The target was a PH domain-containing protein from Bhargavaea, possibly a single domain of it.

Target sequence: MTGWEQAMAIIRYIRTERSIRRLQQRAEDVECELILTENAVISSEREFPLAKVWDMSSRAATSRCWFLYLHTDEGVFAFRTEEQPEGFIGIYKSMKK

Starting minibinder sequence: MSALERATEKRFEMDDQMFDIVEKSKDKETALRKVDEVAQKYEKEVPGHSHRNLLEGGVNLIEYMFDNN

This is the structural model for those sequences.
């Protein structure tokens, strides 16, 4: 309970939940936050300790959305954003100096 | 680690194929099927959370592209 809750940056991403109701398996979009703290990158589903995140990058998926990538010991995780992720990544990289 | 570097390369190979599918598919059902096929192809070479994470992102992108501007 000591300062690890301090957000250094926040970016919104869209997550798709596989939920099956009525008709058949359907994808439903959920807006979530990716939060950068001093110690971790926190998503709606899990926490990535910064010690295990060795890079962060992005790619434009279309002209209006991007994928932000976390490169971790458990693989590369992608988050689709509708905001440019360069500011979020820049803050991350300044913290990893 | 060359193992981690290889996994990263495979993830980007998979992503490239999914983005290409989204760009070229003429209807949503075809795009969804092909994205699922690509995800299955890479399942053994990309960690499960990473694989499922991109499949969800691919589906989300398809929904975005086919349901609005």
């Amino acid at each position: 309970m000591t300062g690890w809750e301090q957000a250094m940056a926040i970016i919104r991403y869209i997550r798709t939940e596989r939920s099956i109701r009525r008709l058949q398996q359907r994808a439903e979009d959920v807006e979530c936050e990716l939060i950068l703290t001093e110690n971790a990158v926190i998503s709606s589903e899990r926490e990535f300790p910064l010690a295990k995140v060795w890079d962060m990058s992005s790619r434009a998926a279309t002209s209006r959305c991007w994928f932000l990538y976390l490169h971790t010991d458990e693989g590369v995780f992608a988050f689709r954003t509708e905001e440019q992720p360069e500011g979020f990544i820049g803050i991350y990289k300044s913290m990893k100096k | 680690m060359s193992a981690l570097e290889r996994a990263t390369e495979k993830r980007f190979e998979m992503d490239d194929q999914m983005f290409d599918i989204v760009e070229k598919s003429k209807d949503k059902e075809t795009a969804l099927r092909k994205v699922d096929e690509v995800a299955q192809k890479y399942e053994k070479e990309v960690p499960g959370h990473s694989h499922r994470n991109l499949l969800e992102g691919g589906v989300n992108l398809i929904e975005y592209m086919f349901d609005n501007n």

All structures and binding outcomes described here were computed, not measured in experiments.

The first candidate carried L61S, at a helix 3 leucine that packed against target Ala61, Phe67 and Arg80. It was inferior to the starting design by the score and could not be placed reliably on the target. Serine was probably too small and polar to cover this patch.

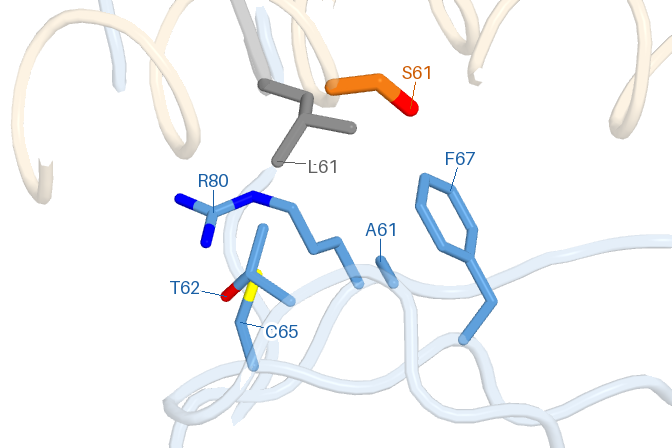
L61S laid onto the earlier design's pose, with the old side chain gray, the new one orange and target Ala61, Phe67 and Arg80 blue. Here and below, any dashes link polar atoms that lie close in one sampled model; the text counts only contacts that most of the models share.

N53W replaced a helix 3 asparagine that lay against target Phe77 and Ala78 and hydrogen-bonded to the Ala78 backbone. Predicted binding was essentially unchanged, and the start remained the running best. The tryptophan only grazed target Phe67, and binder His49 lost contact with target Phe77. The contacts did not explain this tolerance.

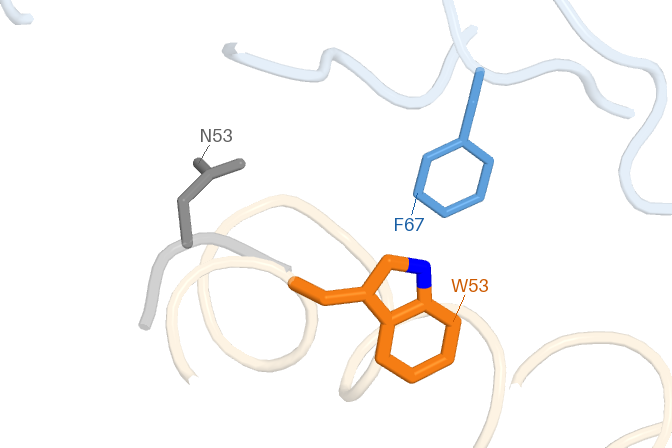
N53W near target Phe67, with the old binder laid onto the new pose.

Y64N changed a helix 3 tyrosine that rested on target Arg80. The result was a large predicted loss, with no dependable pose. The starting interface may have relied on the ring lying against the arginine.

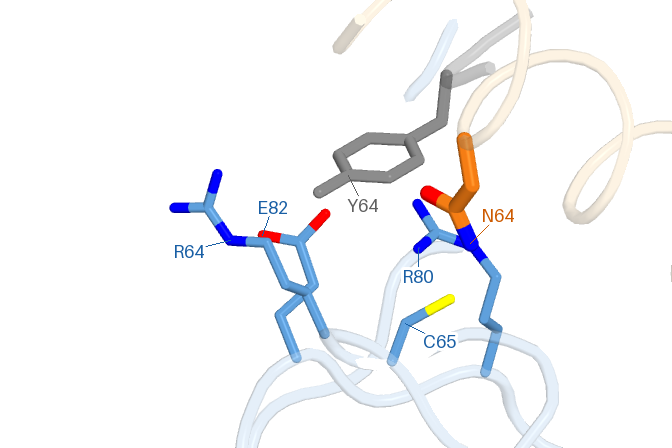
Y64N laid onto the earlier pose, near target Arg64, Cys65, Arg80 and Glu82.

In T8D+E56R+Y64R, the original threonine touched target Val76, the glutamate sat near a like charge, and the tyrosine met target Arg80. This candidate was far less likely to bind, by the model, and its placement was uncertain. Repulsion between the arginine at binder position 64 and target Arg80 was plausible, but no mutation was isolated.

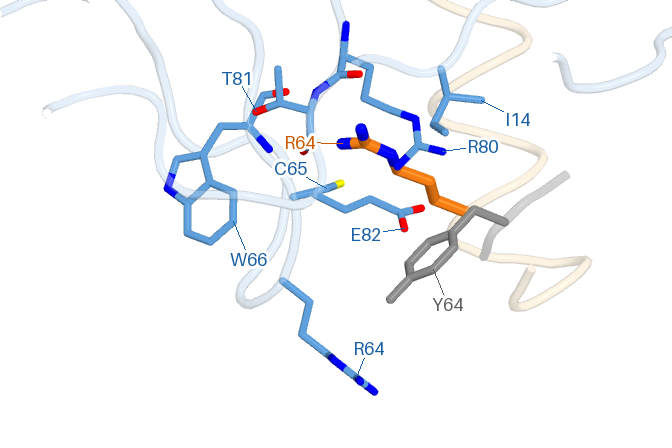
Y64R laid onto the earlier pose, near target Arg64, Arg80 and Glu82.

L4F+F12P+L61Y altered binder Leu4, which contacted target Trp54; Phe12, which contacted target Tyr69 and His71; and Leu61, on the patch around target Phe67. The combination was predicted to diminish binding and gave no reliable complex. Proline may have disrupted helix 1, although either new ring could also have fitted poorly.

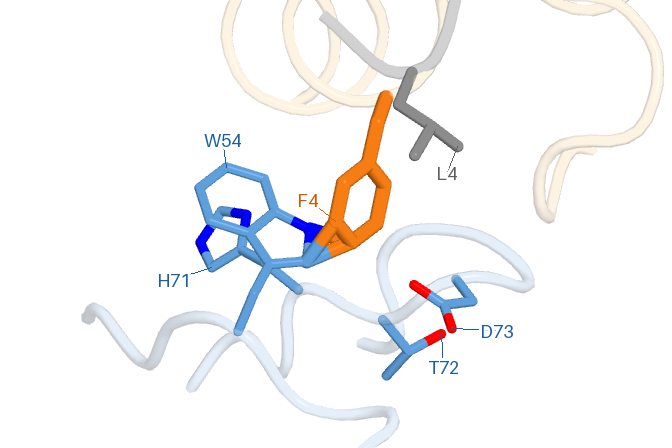
L4F with target Trp54, His71, Thr72 and Asp73.

T8K+H49F+N69Y replaced the threonine on target Val76, a histidine on target Phe77 and a terminal asparagine with no steady partner. It was inferior by the score. With no trustworthy pose, the cause could not be traced to any one mutation.

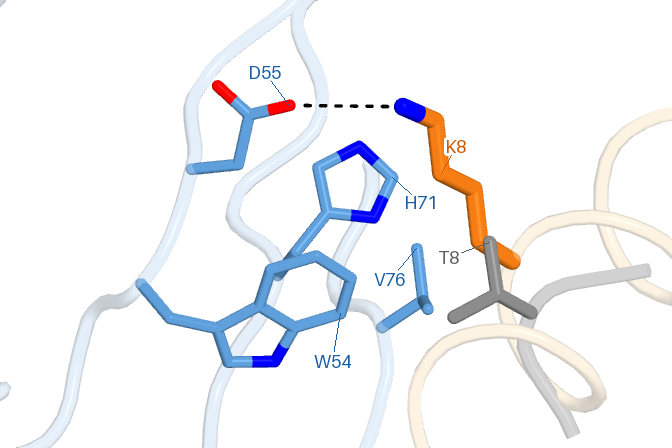
T8K with target Trp54, Asp55, His71 and Val76.

N60E changed a helix 3 asparagine that packed against target Ile14 and Arg80 and hydrogen-bonded to target Thr16, Asp29 and Arg80. A predicted loss followed, and the binder's position was unresolved. The longer, charged glutamate may have disturbed those bonds or come too close to target Asp29.

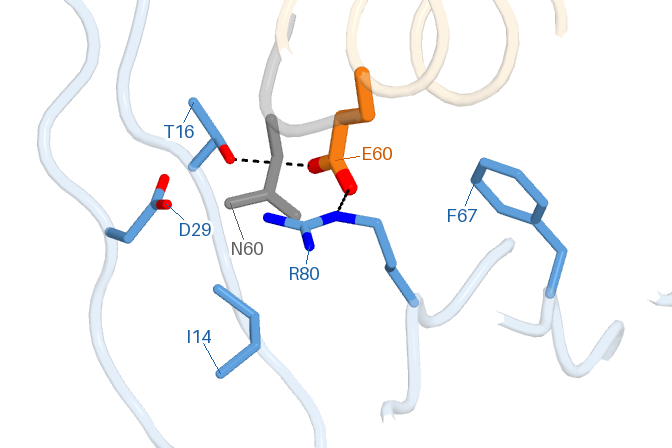
N60E with target Ile14, Thr16, Asp29 and Arg80.

P47I replaced a loop proline that brushed target Glu74. By the model, the candidate was less likely to bind, and it had no well-defined pose. So light a contact explained little, but proline may have helped shape the loop before helix 3.

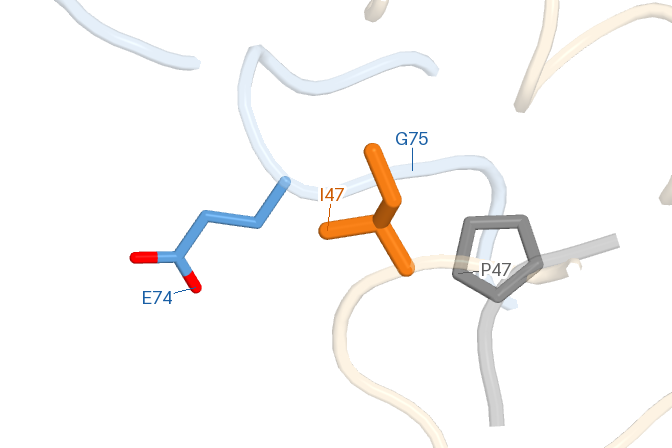
P47I with target Glu74 and Gly75.

M65H exchanged a helix 3 methionine that leaned on target Thr62. It was predicted to diminish binding, and no convincing placement emerged. The stiffer, more polar histidine perhaps could not reproduce methionine's flexible nonpolar contact.

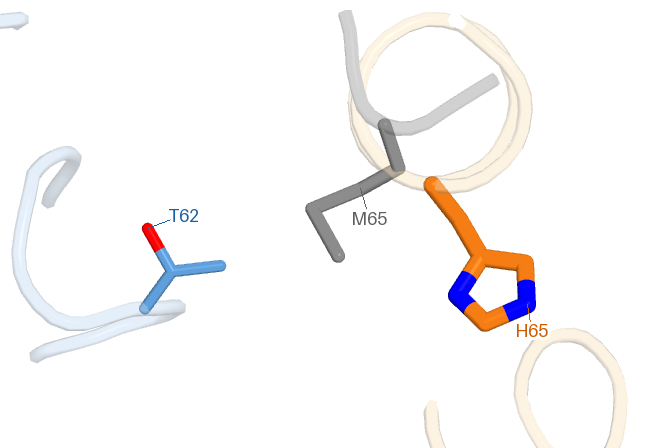
M65H with target Thr62.

F19Y added a hydroxyl to a helix 1 ring that sat against target Arg59, Ala61 and Phe67. The candidate was inferior by the score and lacked a reliable pose. The hydroxyl may have been costly to bury there.

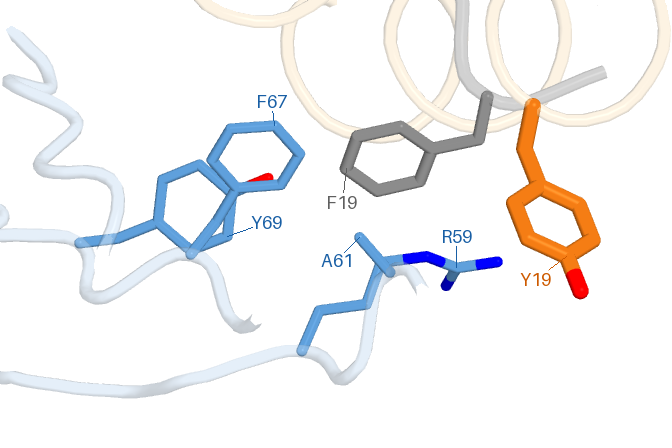
F19Y with target Arg59, Ala61, Phe67 and Tyr69.

L4V+L55D+E56Q changed the leucine on target Trp54, a helix 3 leucine without steady target contact, and the glutamate near a like charge. The outcome was a predicted loss, leaving the start as the running best. The pose was uncertain. Aspartate at position 55 might have destabilized the binder's own fold, though its effect was not separated from the others.

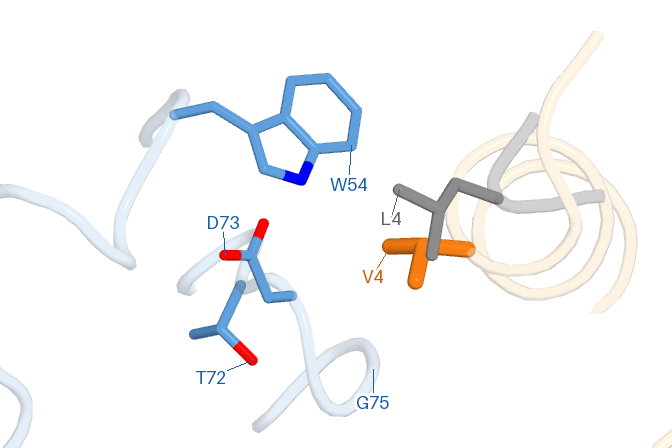
L4V with target Trp54, Thr72, Asp73 and Gly75.

E56Q+G58F+N60D altered that same glutamate, a glycine with no steady target contact, and the asparagine bonded to target Thr16, Asp29 and Arg80. This candidate was superior by the score and became the running best. Binder Gln56 lightly touched target Arg18, Phe58 packed against target Phe67, and Asp60 met target Thr16 and formed a salt bridge with Arg18. Among other shifts, binder Asp15 gained a salt bridge to target Arg59. Added aromatic packing and charge pairing could both have helped, but no single mutation could be credited.

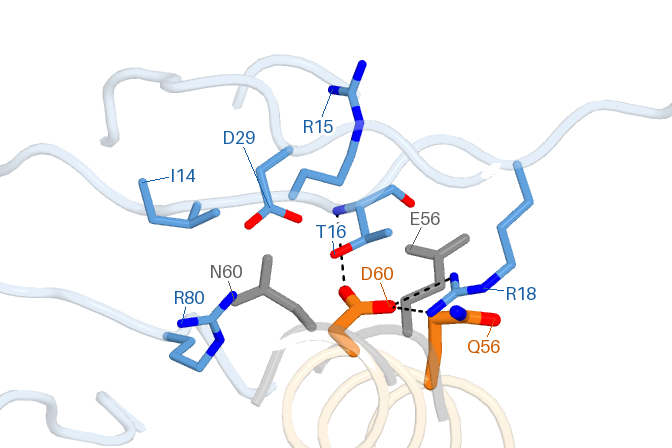
N60D and E56Q with target Thr16, Arg18, Asp29 and Arg80.

On this background, H49D replaced the helix 3 histidine that lay against target Phe77. It was predicted to boost binding and was carried forward. The aspartate kept that contact and added a salt bridge to target Arg46, suggesting that a negative charge suited this loop. Binder Arg11 also gained packing against target Tyr69.

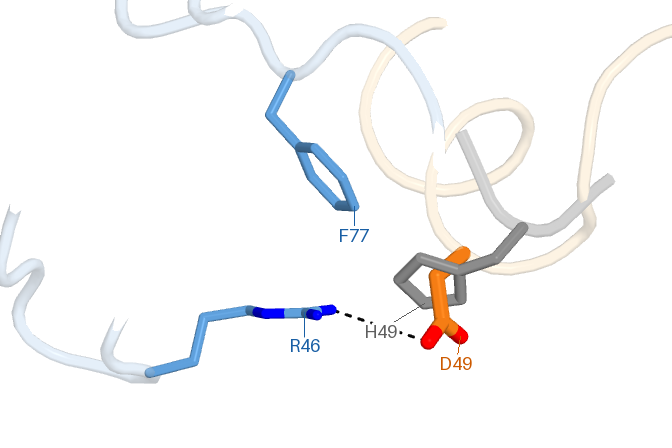
H49D with target Arg46 and Phe77.

F19Y was then made in the new running best, where the phenylalanine still contacted target Arg59, Ala61 and Phe67. The candidate was less likely to bind, by the model, and was set aside. Tyrosine kept the same partners, so the contacts did not explain the loss; a poorly accommodated hydroxyl remained a possibility.

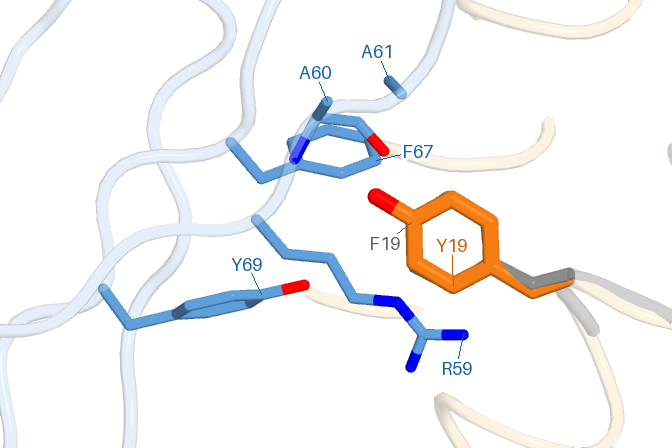
F19Y with target Arg59, Ala60, Ala61, Phe67 and Tyr69.

R11F changed the helix 1 arginine that rested on target Tyr69 and Val76. It brought a predicted gain and joined the running best. Phenylalanine kept both partners, probably covering them better without the cost of partly burying a charge. Elsewhere, binder Asp60 gained a hydrogen bond to target Thr16, while binder Asp49 lost its contacts with target Arg46 and Phe77.

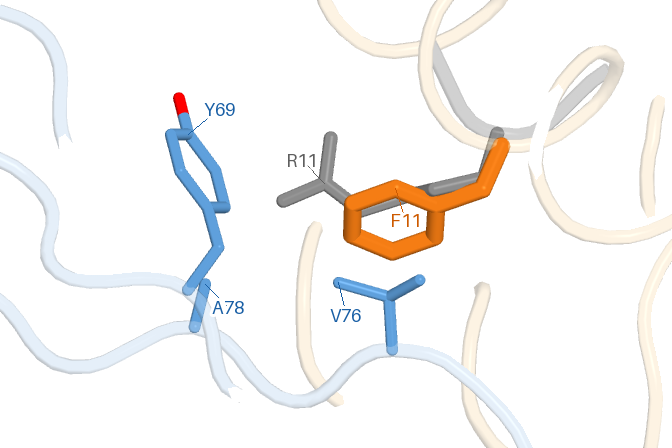
R11F with target Tyr69, Val76 and Ala78.

F11L replaced that phenylalanine on target Tyr69 and Val76. The candidate was far inferior by the score, so Phe11 stayed. Leucine reached Val76 but not Tyr69, which binder Leu54 now touched. Since both arginine and phenylalanine had spanned the pair, reach and a flat surface seemed to matter beyond hydrophobicity alone.

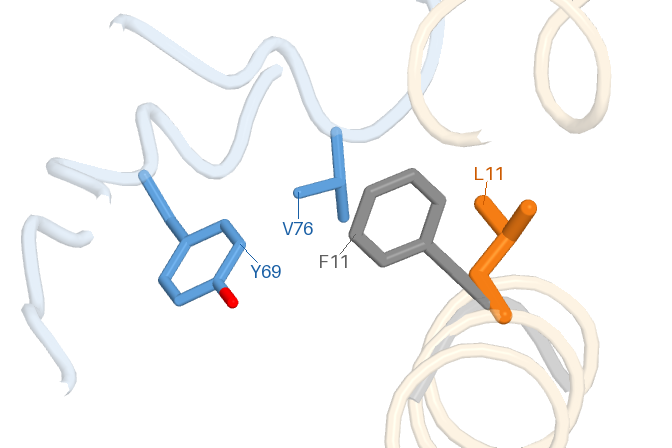
F11L with target Tyr69 and Val76.

Y64T changed a tyrosine that by this stage only skimmed target Thr62, Arg64, Cys65, Arg80 and Glu82. It was comparable by the score and was not kept. Threonine made only glancing contact with target Arg80. Given the earlier large predicted loss with Y64N, either the remodelled interface depended less on the ring or threonine was a more acceptable substitute than asparagine.

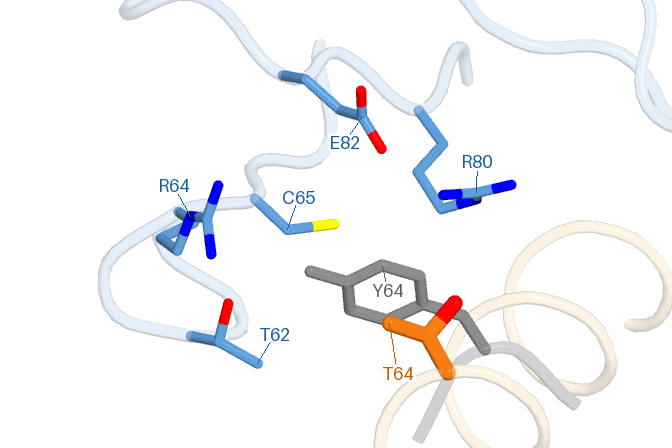
Y64T with target Thr62, Arg64, Cys65, Arg80 and Glu82.

F19M put a flexible side chain in place of the ring against target Arg59, Ala61 and Phe67. It was predicted to diminish binding sharply, and Phe19 was retained. Methionine held on to Arg59 and Ala61 but lost Phe67. Together with F19Y, this suggested a preference for an aromatic ring with no polar tip.

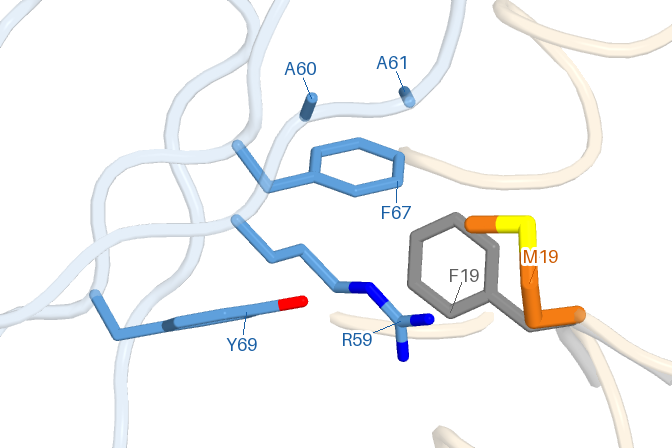
F19M with target Arg59, Ala61, Phe67 and Tyr69.

G57T replaced a helix 3 glycine in faint contact with target Phe67 and Arg80. The candidate was more likely to bind, by the model, and became the running best. Threonine packed against Phe67, probably filling space that glycine had left empty. Binder Thr8 regained target Val76, and binder Asp49 regained target Arg46 and Phe77. However, binder Asp15 lost its salt bridge to target Arg59, and binder Pro47 no longer packed against target Glu74 and Gly75.

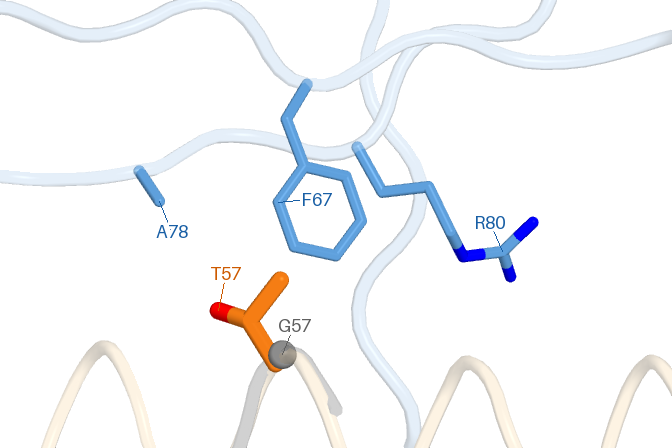
G57T with target Phe67, Ala78 and Arg80.

The best design overall carried R11F+H49D+E56Q+G57T+G58F+N60D. It was far superior to the start by the score, and its interface was predicted with confidence.

Final sequence: MSALERATEKFFEMDDQMFDIVEKSKDKETALRKVDEVAQKYEKEVPGDSHRNLLQTFVDLIEYMFDNN

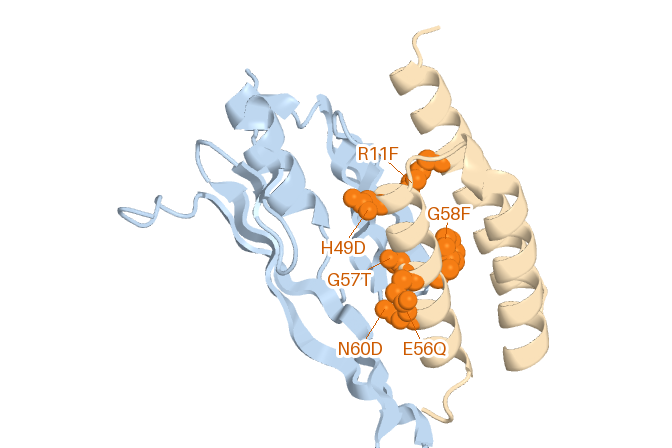
The final complex, with the target pale blue, the binder pale orange and side chains that differ from the start as orange spheres.

Taken together, the predictions favored a binder whose helices 1 and 3 covered the target's strands with nonpolar side chains. On helix 1, this meant phenylalanine at position 11 over target Tyr69 and Val76 and at 19 against target Arg59, Ala61 and Phe67, with Phe12 retained beside target His71. On helix 3, Thr57, Phe58 and Leu61 converged on target Phe67, and Met65 covered target Thr62.

Around this center, the favored design paired acidic side chains with target arginines: binder Asp49 with Arg46, Asp60 and Glu63 with Arg18, and Asp16 and Glu23 with Arg59. Of these, only Asp49 was introduced alone. Binder Ser50 and Asn53 hydrogen-bonded to the target backbone at Val76 and Ala78, although position 53 tolerated tryptophan in the starting design.

The predictions disfavored leucine at binder position 11, tyrosine or methionine at 19, isoleucine at 47, glutamate at 60, serine at 61, asparagine at 64 and histidine at 65. Several of these were tested only in the starting design, so their predicted cost could differ in another background.